The binder covered a surface of the Eubacteriales sporulation protein YabP made of β-strands and adjoining loops, where many acidic side chains lay beside aliphatic and aromatic ones. The binder was a nanobody (VHH), numbered here sequentially along its chain rather than by an antibody convention.

Target sequence: MFGFIKRLTKPRNENSLRFKQEMADRMNGKHIKYVTERENDSDIVIGHDGCIAVRNGELILLSDGVVKFRVNVADMTASELMSLEGVILSGPDLENGSIYRTVIAYYKYYR

Starting binder sequence: QVQLVESGGGLVQAGGSLRLSCAASGRTSGVKSIGWFRQAPGKEREIVGAIKLDNDRTYYADSVRGRVTISRDYAQNTVYLQMNSLKPEDTAVYYCAADEDDSIIAAFEPDGIDYWGQGTQVTVSS

Predicted complex (target, then binder):
Amino acid sequence: MFGFIKRLTKPRNENSLRFKQEMADRMNGKHIKYVTERENDSDIVIGHDGCIAVRNGELILLSDGVVKFRVNVADMTASELMSLEGVILSGPDLENGSIYRTVIAYYKYYR
Amino acid sequence: QVQLVESGGGLVQAGGSLRLSCAASGRTSGVKSIGWFRQAPGKEREIVGAIKLDNDRTYYADSVRGRVTISRDYAQNTVYLQMNSLKPEDTAVYYCAADEDDSIIAAFEPDGIDYWGQGTQVTVSS
């Protein structure tokens, strides 16, 4: 049967532009079920449906037909949830005067 | 089989507060989340918020941000929706819902919900 696939990993600098570009490329075009923003001990659902688009060095999170979060890829942090159901996106939100925000985008599953 | 009974609805002036209760009974051990939904006249049923029963994490719709709180009483098997700073647009029938998978939290919409209560009317006058 299949043996272990040895992962060939090199030290990843998650602050590097290359790593952030690779994360953005992986997320580009993902369909989103909903988006939350953490507030105290709770989550606020700020949009339903949507997608992630990457254009001109920017990551754009669209939900409910509007931009919910827009960030320069070079300035962002992107971290997938341990469940792999979504991604935590942080950085200066260009739609809100570069105020630092953290949002969670949950992926839509297809059969 | 799960039965849900809402109570606490009524007439309240704008700016006021109400606490809704959802008493759950029956085979509740399989329930993973409980949510509050509302339906205003002529509108689709929409979520207000939900609680995940394994960790008590709460999720709220943006339209009620900062004005509602969901909590539990484990001894009475009851979930509460505390609503403050009520506005006329909060007028609706409020429904409790229970789900045996993560559908409420995963979709944050009414589709796929296993159990519904009968609803309680909340009317906010100006």

In the starting design, binder Thr58, Tyr60 and Asp62 paired their backbones with the target strand at Asp43 and Val45. Binder Arg57 formed a salt bridge with target Asp43, as did binder Arg65 with target Glu37 and Glu39, while CDR3 reached target Tyr34, Val45 and His48. Each variant was made from, and compared with, the current lead, initially this design. All structures and outcomes were computed predictions, not measurements.

## Variant 1: position 109

The CDR3 substitution p.Glu109Asp seemed to enhance predicted affinity. Glu109 had only grazed target His48, whereas Asp109 formed a salt bridge with target Lys33. Binder Ser103 also gained a hydrogen bond to target Glu85, and binder Ile105 settled against target Lys33 and Tyr106. The shorter side chain probably placed the same charge where the loop could seat better. This variant became the current lead.

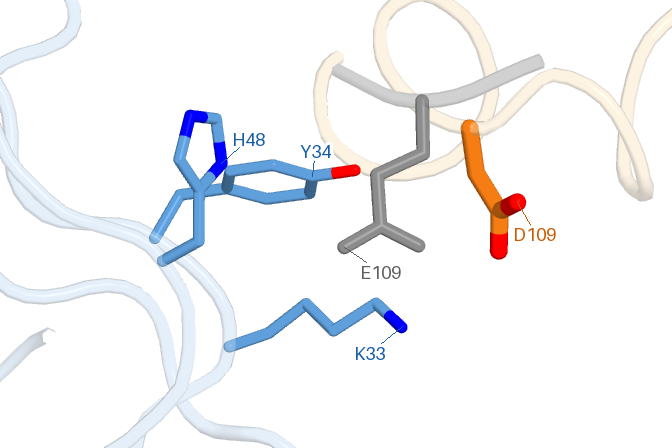
The p.Glu109Asp site, with the old side chain in gray, the new one in orange and target Lys33, Tyr34 and His48 in blue. Only one of the repeated predictions is pictured each time, with dashes for its possible hydrogen bonds; only those that persist from model to model count as bonds in the text.

## Variant 2: positions 58, 59 and 104

With p.Thr58His, p.Tyr59Glu and p.Ile104Thr in place, the target was predicted to be engaged far more weakly than by the current lead. In CDR2, Thr58 had paired with the backbone of target Asp43 and Tyr59 had rested against that residue; in CDR3, Ile104 had contacted target Tyr106. The variant could not be placed reliably, and no single substitution could be blamed.

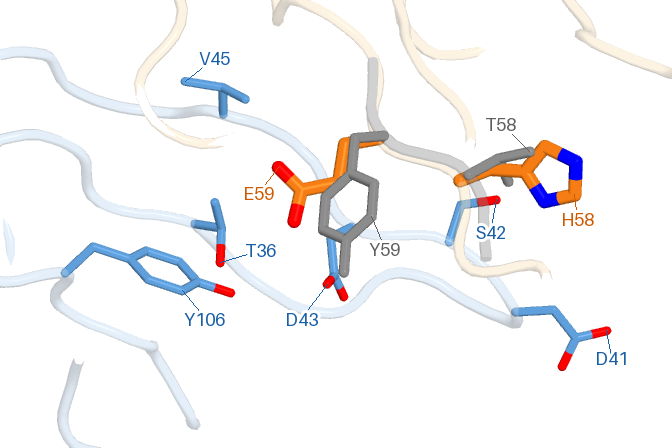
The p.Thr58His and p.Tyr59Glu sites, overlaid on the earlier pose near target Asp41, Ser42 and Asp43.

## Variant 3: position 59

Carrying p.Tyr59Pro, the binder was predicted to bind far worse than the current lead. Tyr59 had lain against target Asp43, between binder residues that paired with the target strand, and no dependable complex emerged without it. Proline lacks both an aromatic ring and a backbone amide hydrogen, so it may have cost packing and distorted the strand.

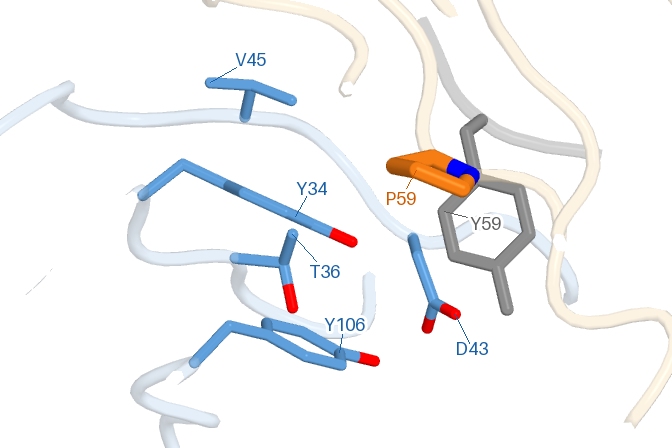
The p.Tyr59Pro site with target Tyr34, Thr36, Asp43, Val45 and Tyr106.

## Variant 4: position 108

Introduced into CDR3, p.Phe108Val lowered the computed affinity. Phe108 had packed against target Tyr34 and Val45, with a backbone hydrogen bond to Tyr34, whereas Val108 met target His48 in a shifted pose. New contacts formed, including binder Tyr59 with target Thr36, but those recently gained by binder Ser103 and Ile105 disappeared. Valine was probably too small to hold the loop in place.

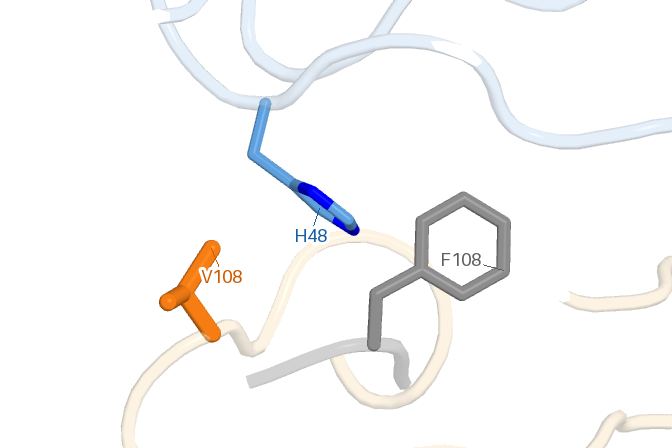
The p.Phe108Val site beside target His48, with the old binder overlaid on the new pose.

## Variant 5: position 104

The substitution p.Ile104Met seemed to diminish predicted affinity sharply. Ile104 had leaned on target Tyr106, and the methionine variant had no credible binding arrangement. Hydrophobicity alone appeared insufficient here, perhaps because a long, flexible side chain fitted less well than a compact, β-branched one.

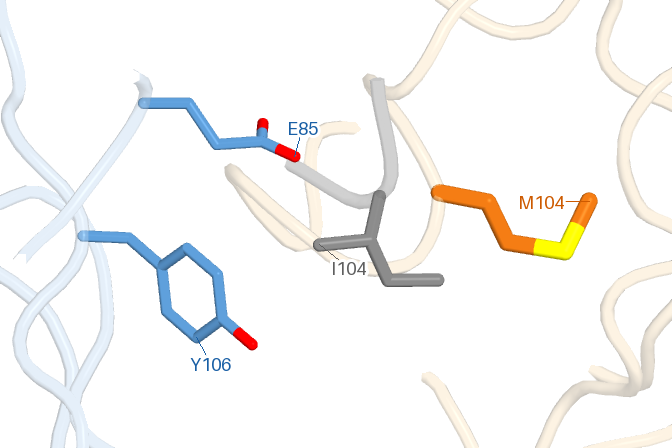
The p.Ile104Met site, overlaid on the earlier pose near target Glu85 and Tyr106.

## Variant 6: position 104

With p.Ile104Thr in place, the modelled target was engaged better than by the current lead. Thr104 kept the packing against target Tyr106 and hydrogen-bonded to target Glu85 through backbone and side chain, while binder Ser103 lost its bond to Glu85. Threonine retains β-branching and adds a hydroxyl suited to a carboxylate, which plausibly explained the gain. The substitution was carried forward, and its effect alone implicated the CDR2 changes in variant 2.

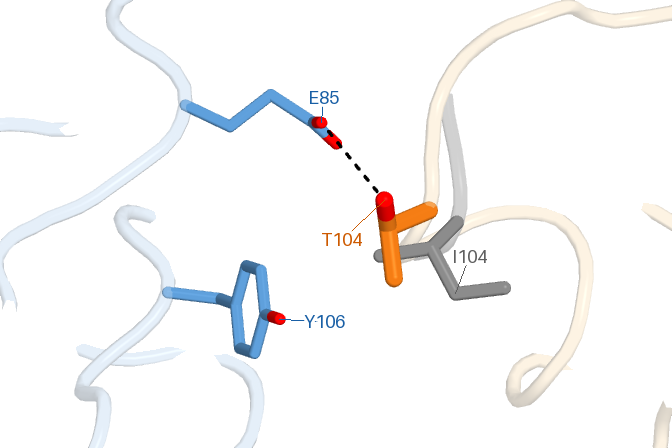
The p.Ile104Thr site with target Glu85 and Tyr106.

## Variant 7: positions 57, 104 and 110

Carrying p.Arg57Gly, p.Thr104Arg and p.Pro110Ser, the binder was expected to bind much worse than the current lead. Arg57 in CDR2 had formed a salt bridge with target Asp43, Thr104 had bonded to target Glu85, and Pro110 in CDR3 had brushed target Tyr34. No trustworthy pose resulted. A lost salt bridge or crowding at position 104 could have contributed, but the effects were inseparable.

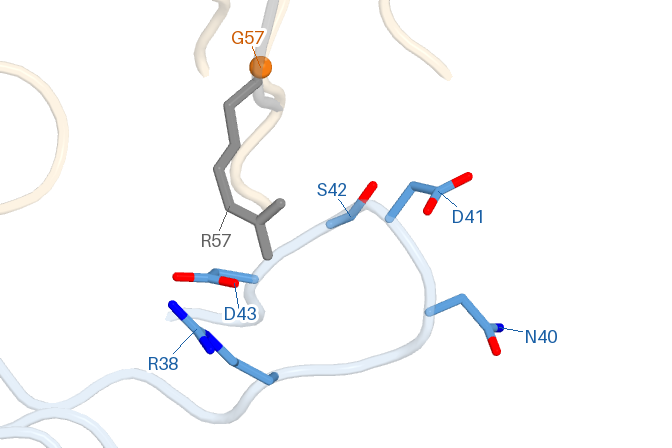
The p.Arg57Gly site, overlaid on the earlier pose near target Arg38, Asp41 and Asp43.

## Variant 8: position 105

Introduced into CDR3, p.Ile105Leu severely compromised predicted affinity. Ile105 had contacted target Lys33, Tyr34 and Tyr106, with a backbone hydrogen bond to target Glu85. Leu105 lost Tyr106 and bonded to Tyr34 instead of Glu85. Binder Thr104 likewise left Glu85 and Tyr106 for Tyr34. Moving the side-chain branch by one carbon apparently sufficed to rearrange this stretch of the loop.

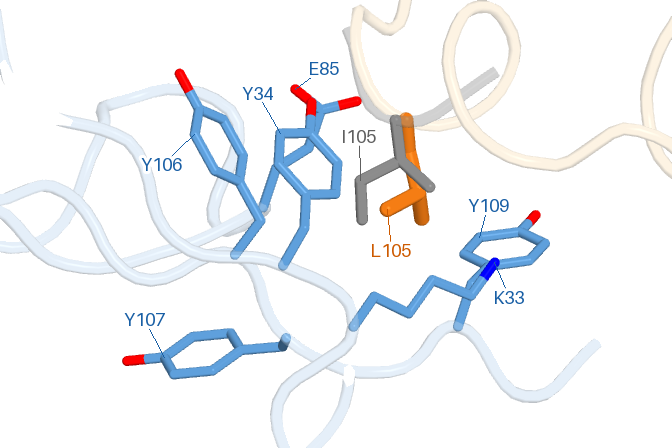
The p.Ile105Leu site with target residues including Lys33, Tyr34, Glu85 and Tyr106.

## Variant 9: position 58

The CDR2 substitution p.Thr58Lys appeared to raise computed affinity. Lys58 preserved the backbone pairing with target Asp43 but gave up the threonine's hydrogen bond to target Ser42, while binder Asp109 gained one to target Tyr34. A positive charge may have suited this acidic region, although no new salt bridge appeared and the local contacts did not explain the gain. This variant became the current lead.

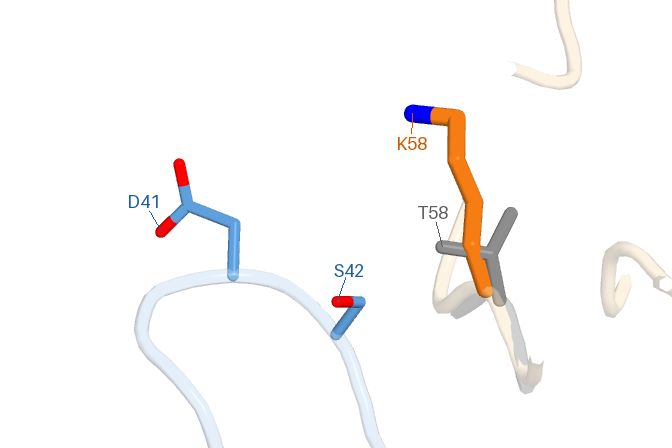
The p.Thr58Lys site with target Asp41 and Ser42.

## Variant 10: position 59

With p.Tyr59Asp in place, predicted engagement of the target fell far below that of the current lead. The tyrosine had packed against target Asp43, and the variant's placement was uncertain. Charge repulsion was plausible, but because uncharged proline had also fared badly, loss of the ring was the likelier common cause.

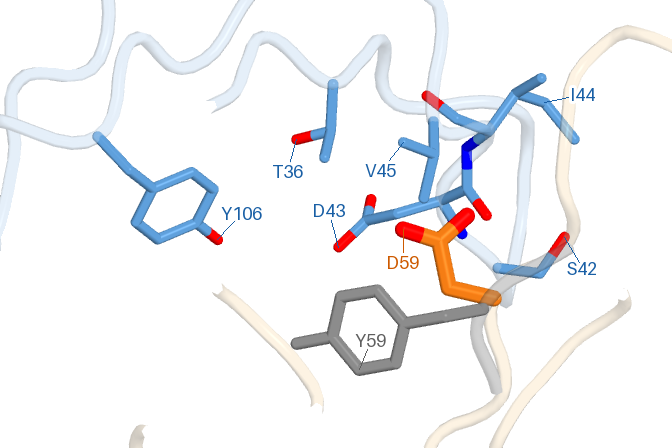
The p.Tyr59Asp site, overlaid on the earlier pose near target Thr36, Asp43 and Val45.

## Variant 11: position 108

Carrying p.Phe108Tyr, the binder was modelled as binding far worse than the current lead. Phe108 had nestled among target Tyr34, Thr36, Val45 and Tyr106, whereas Tyr108 lay against target His48. Hydrogen bonds from binder Thr104 to target Glu85 and from binder Asp109 to target Tyr34 were lost. The largely nonpolar site probably could not accommodate the added hydroxyl.

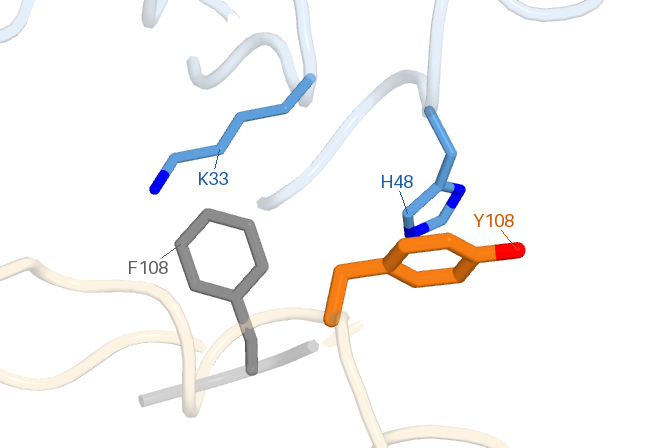
The p.Phe108Tyr site near target Lys33 and His48, with the old binder overlaid on the new pose.

## Variant 12: positions 57, 104 and 108

Introduced together, p.Arg57Leu, p.Thr104Arg and p.Phe108Gly greatly reduced predicted affinity. They removed, respectively, the charge paired with target Asp43, the hydroxyl bonded to target Glu85 and the ring seated by target Tyr34 and Val45. No reliable complex was obtained, and any of these losses could have been responsible.

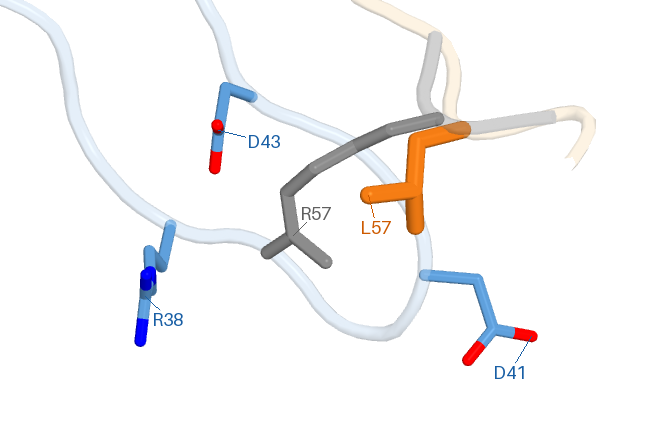
The p.Arg57Leu site, overlaid on the earlier pose near target Arg38, Asp41 and Asp43.

## Variant 13: position 57

On its own, p.Arg57Trp seemed to weaken predicted affinity drastically. Arg57 had paired with target Asp43 despite lying near the like charge of target Arg38, and the tryptophan variant found no convincing pose. The salt bridge probably outweighed that repulsion, although the bulky indole may also have interfered.

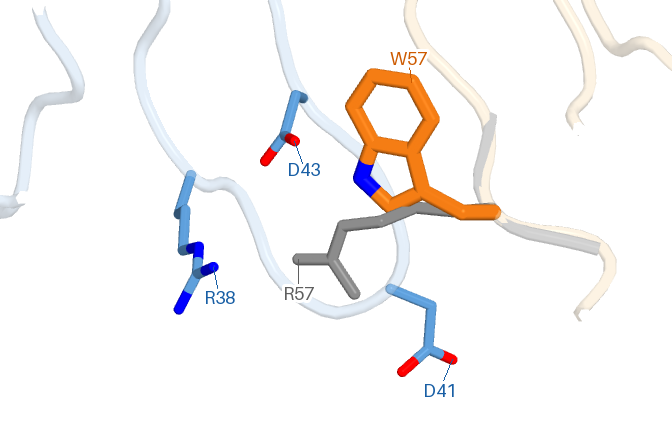
The p.Arg57Trp site, overlaid on the earlier pose near target Arg38, Asp41 and Asp43.

## Variant 14: position 109

With p.Asp109Tyr in place, the target was predicted to be engaged much less well than by the current lead. Tyr109 packed against target Lys33 and Tyr34, and both it and binder Phe108 made backbone hydrogen bonds to Tyr34. These contacts apparently could not replace the aspartate's salt bridge with Lys33.

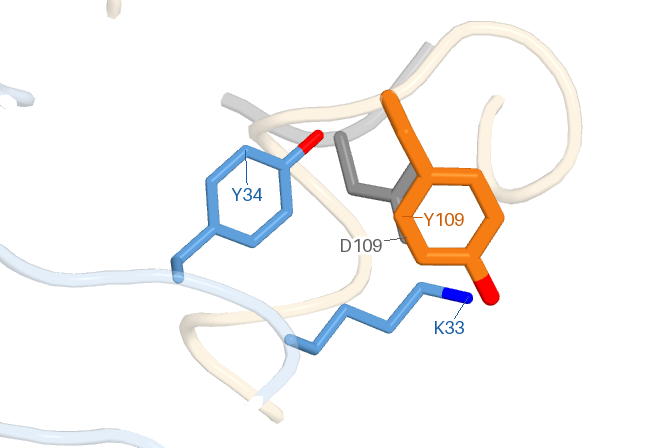
The p.Asp109Tyr site with target Lys33 and Tyr34.

## Variant 15: positions 52, 104 and 107

Carrying p.Lys52Arg, p.Thr104Ile and p.Ala107Met, the binder was expected to bind worse than the current lead. Positions 52 in CDR2 and 107 in CDR3 made no persistent target contact before or after. Ile104 kept the packing with target Tyr106 and the backbone bond to target Glu85, but lacked the hydroxyl's bond. Binder Ser103 regained Glu85, while binder Asp62 lost target Ile46 and binder Asp109 lost target Tyr34. The decline could not be assigned to one substitution.

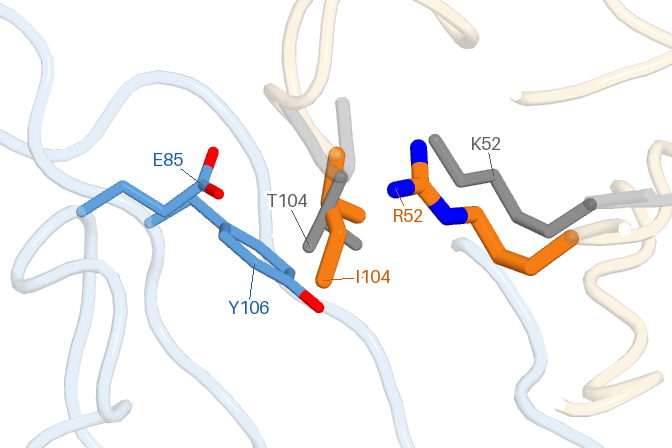
The p.Thr104Ile and p.Lys52Arg sites, shown with target Glu85 and Tyr106.

## Variant 16: position 110

Introduced alone, p.Pro110Ser gave a lower computed affinity. Pro110 had only skimmed target Tyr34, and Ser110 made no lasting contact. Neighbouring binder Asp109 also lost its hydrogen bond to Tyr34, suggesting that proline's rigidity helped to orient that residue.

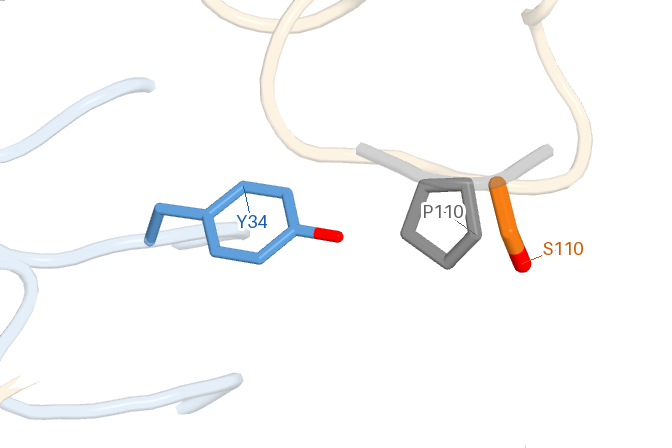
The p.Pro110Ser site with target Tyr34.

## Variant 17: positions 56, 104 and 113

Together, p.Asp56Gly, p.Thr104Ile and p.Ile113Gln seemed to enhance predicted affinity. Ile104 exchanged the side-chain hydrogen bond to target Glu85 for packing against it, retaining the backbone bond and the contact with target Tyr106. Positions 56 in CDR2 and 113 in CDR3 had no stable target contact in either form. Removing a negative charge near an acidic surface may have helped, but the contacts did not explain the gain and no substitution could take sole credit. All three were carried forward.

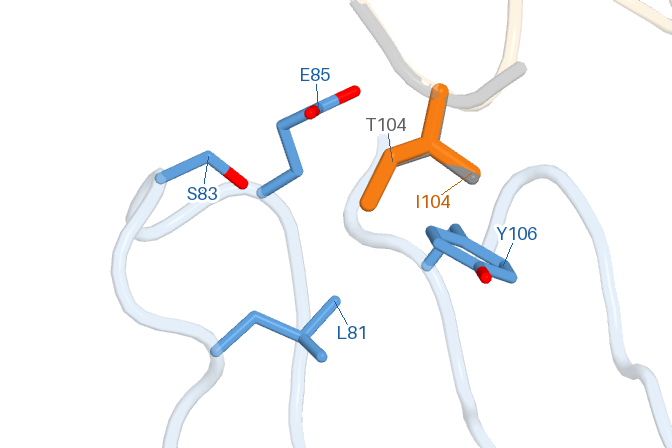
The p.Thr104Ile site with target Leu81, Ser83, Glu85 and Tyr106.

## Variant 18: position 59

With p.Tyr59Lys in place, modelled engagement of the target was far poorer than with the current lead. Tyr59 had rested on target Asp43, and the lysine variant could not be positioned with confidence despite its complementary charge. This position therefore appeared to depend on the tyrosine's shape and packing more than on charge.

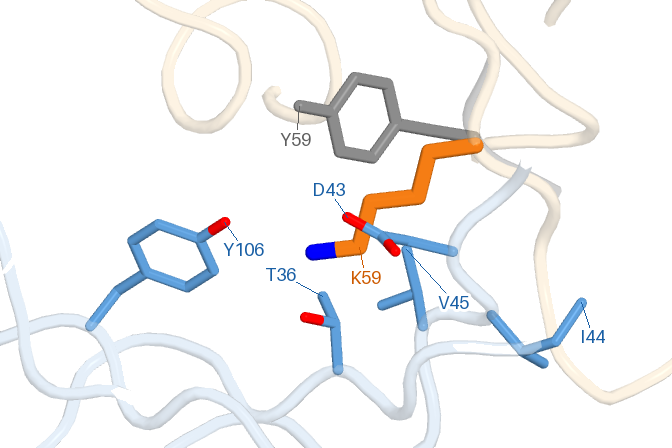
The p.Tyr59Lys site, overlaid on the earlier pose near target Thr36, Asp43 and Val45.

## The overall best design

Variant 17 was the best design, with a confidently modelled interface and far better predicted binding than the start. It carried p.Asp56Gly, p.Thr58Lys, p.Glu109Asp and p.Ile113Gln, position 104 having returned to isoleucine.

Final binder sequence: QVQLVESGGGLVQAGGSLRLSCAASGRTSGVKSIGWFRQAPGKEREIVGAIKLDNGRKYYADSVRGRVTISRDYAQNTVYLQMNSLKPEDTAVYYCAADEDDSIIAAFDPDGQDYWGQGTQVTVSS

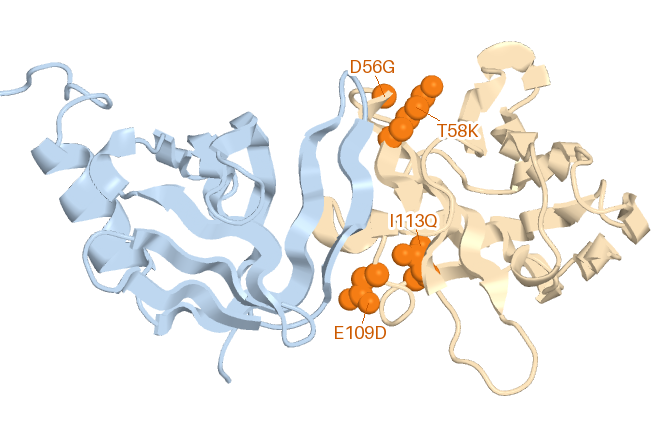
The whole final complex, with the target in pale blue, the binder in pale orange and side chains that differ from the start as orange spheres.

## What the predictions favored

Along the target strand at Asp43 and Val45, the predictions favored backbone pairing through binder positions 58, 60 and 62, flanked by positive side chains. Binder Arg57 bridged to target Asp43, lysine was preferred to threonine at 58, and tyrosine outperformed every replacement tried at 59. Framework Tyr60, Asp62 and Arg65, the last paired with target Glu37 and Glu39, also carried the interface but were never varied.

In CDR3, the predictions favored a β-branched threonine or isoleucine at 104 against target Glu85 and Tyr106, with isoleucine at 105 and phenylalanine at 108 against target Tyr34 and Tyr106. They also favored a short acidic side chain at 109 for target Lys33, followed by proline. The changes to avoid were replacing binder Arg57 or Pro110 and placing proline or a charge at 59, a long side chain at 104, leucine at 105, valine or tyrosine at 108, or tyrosine at 109.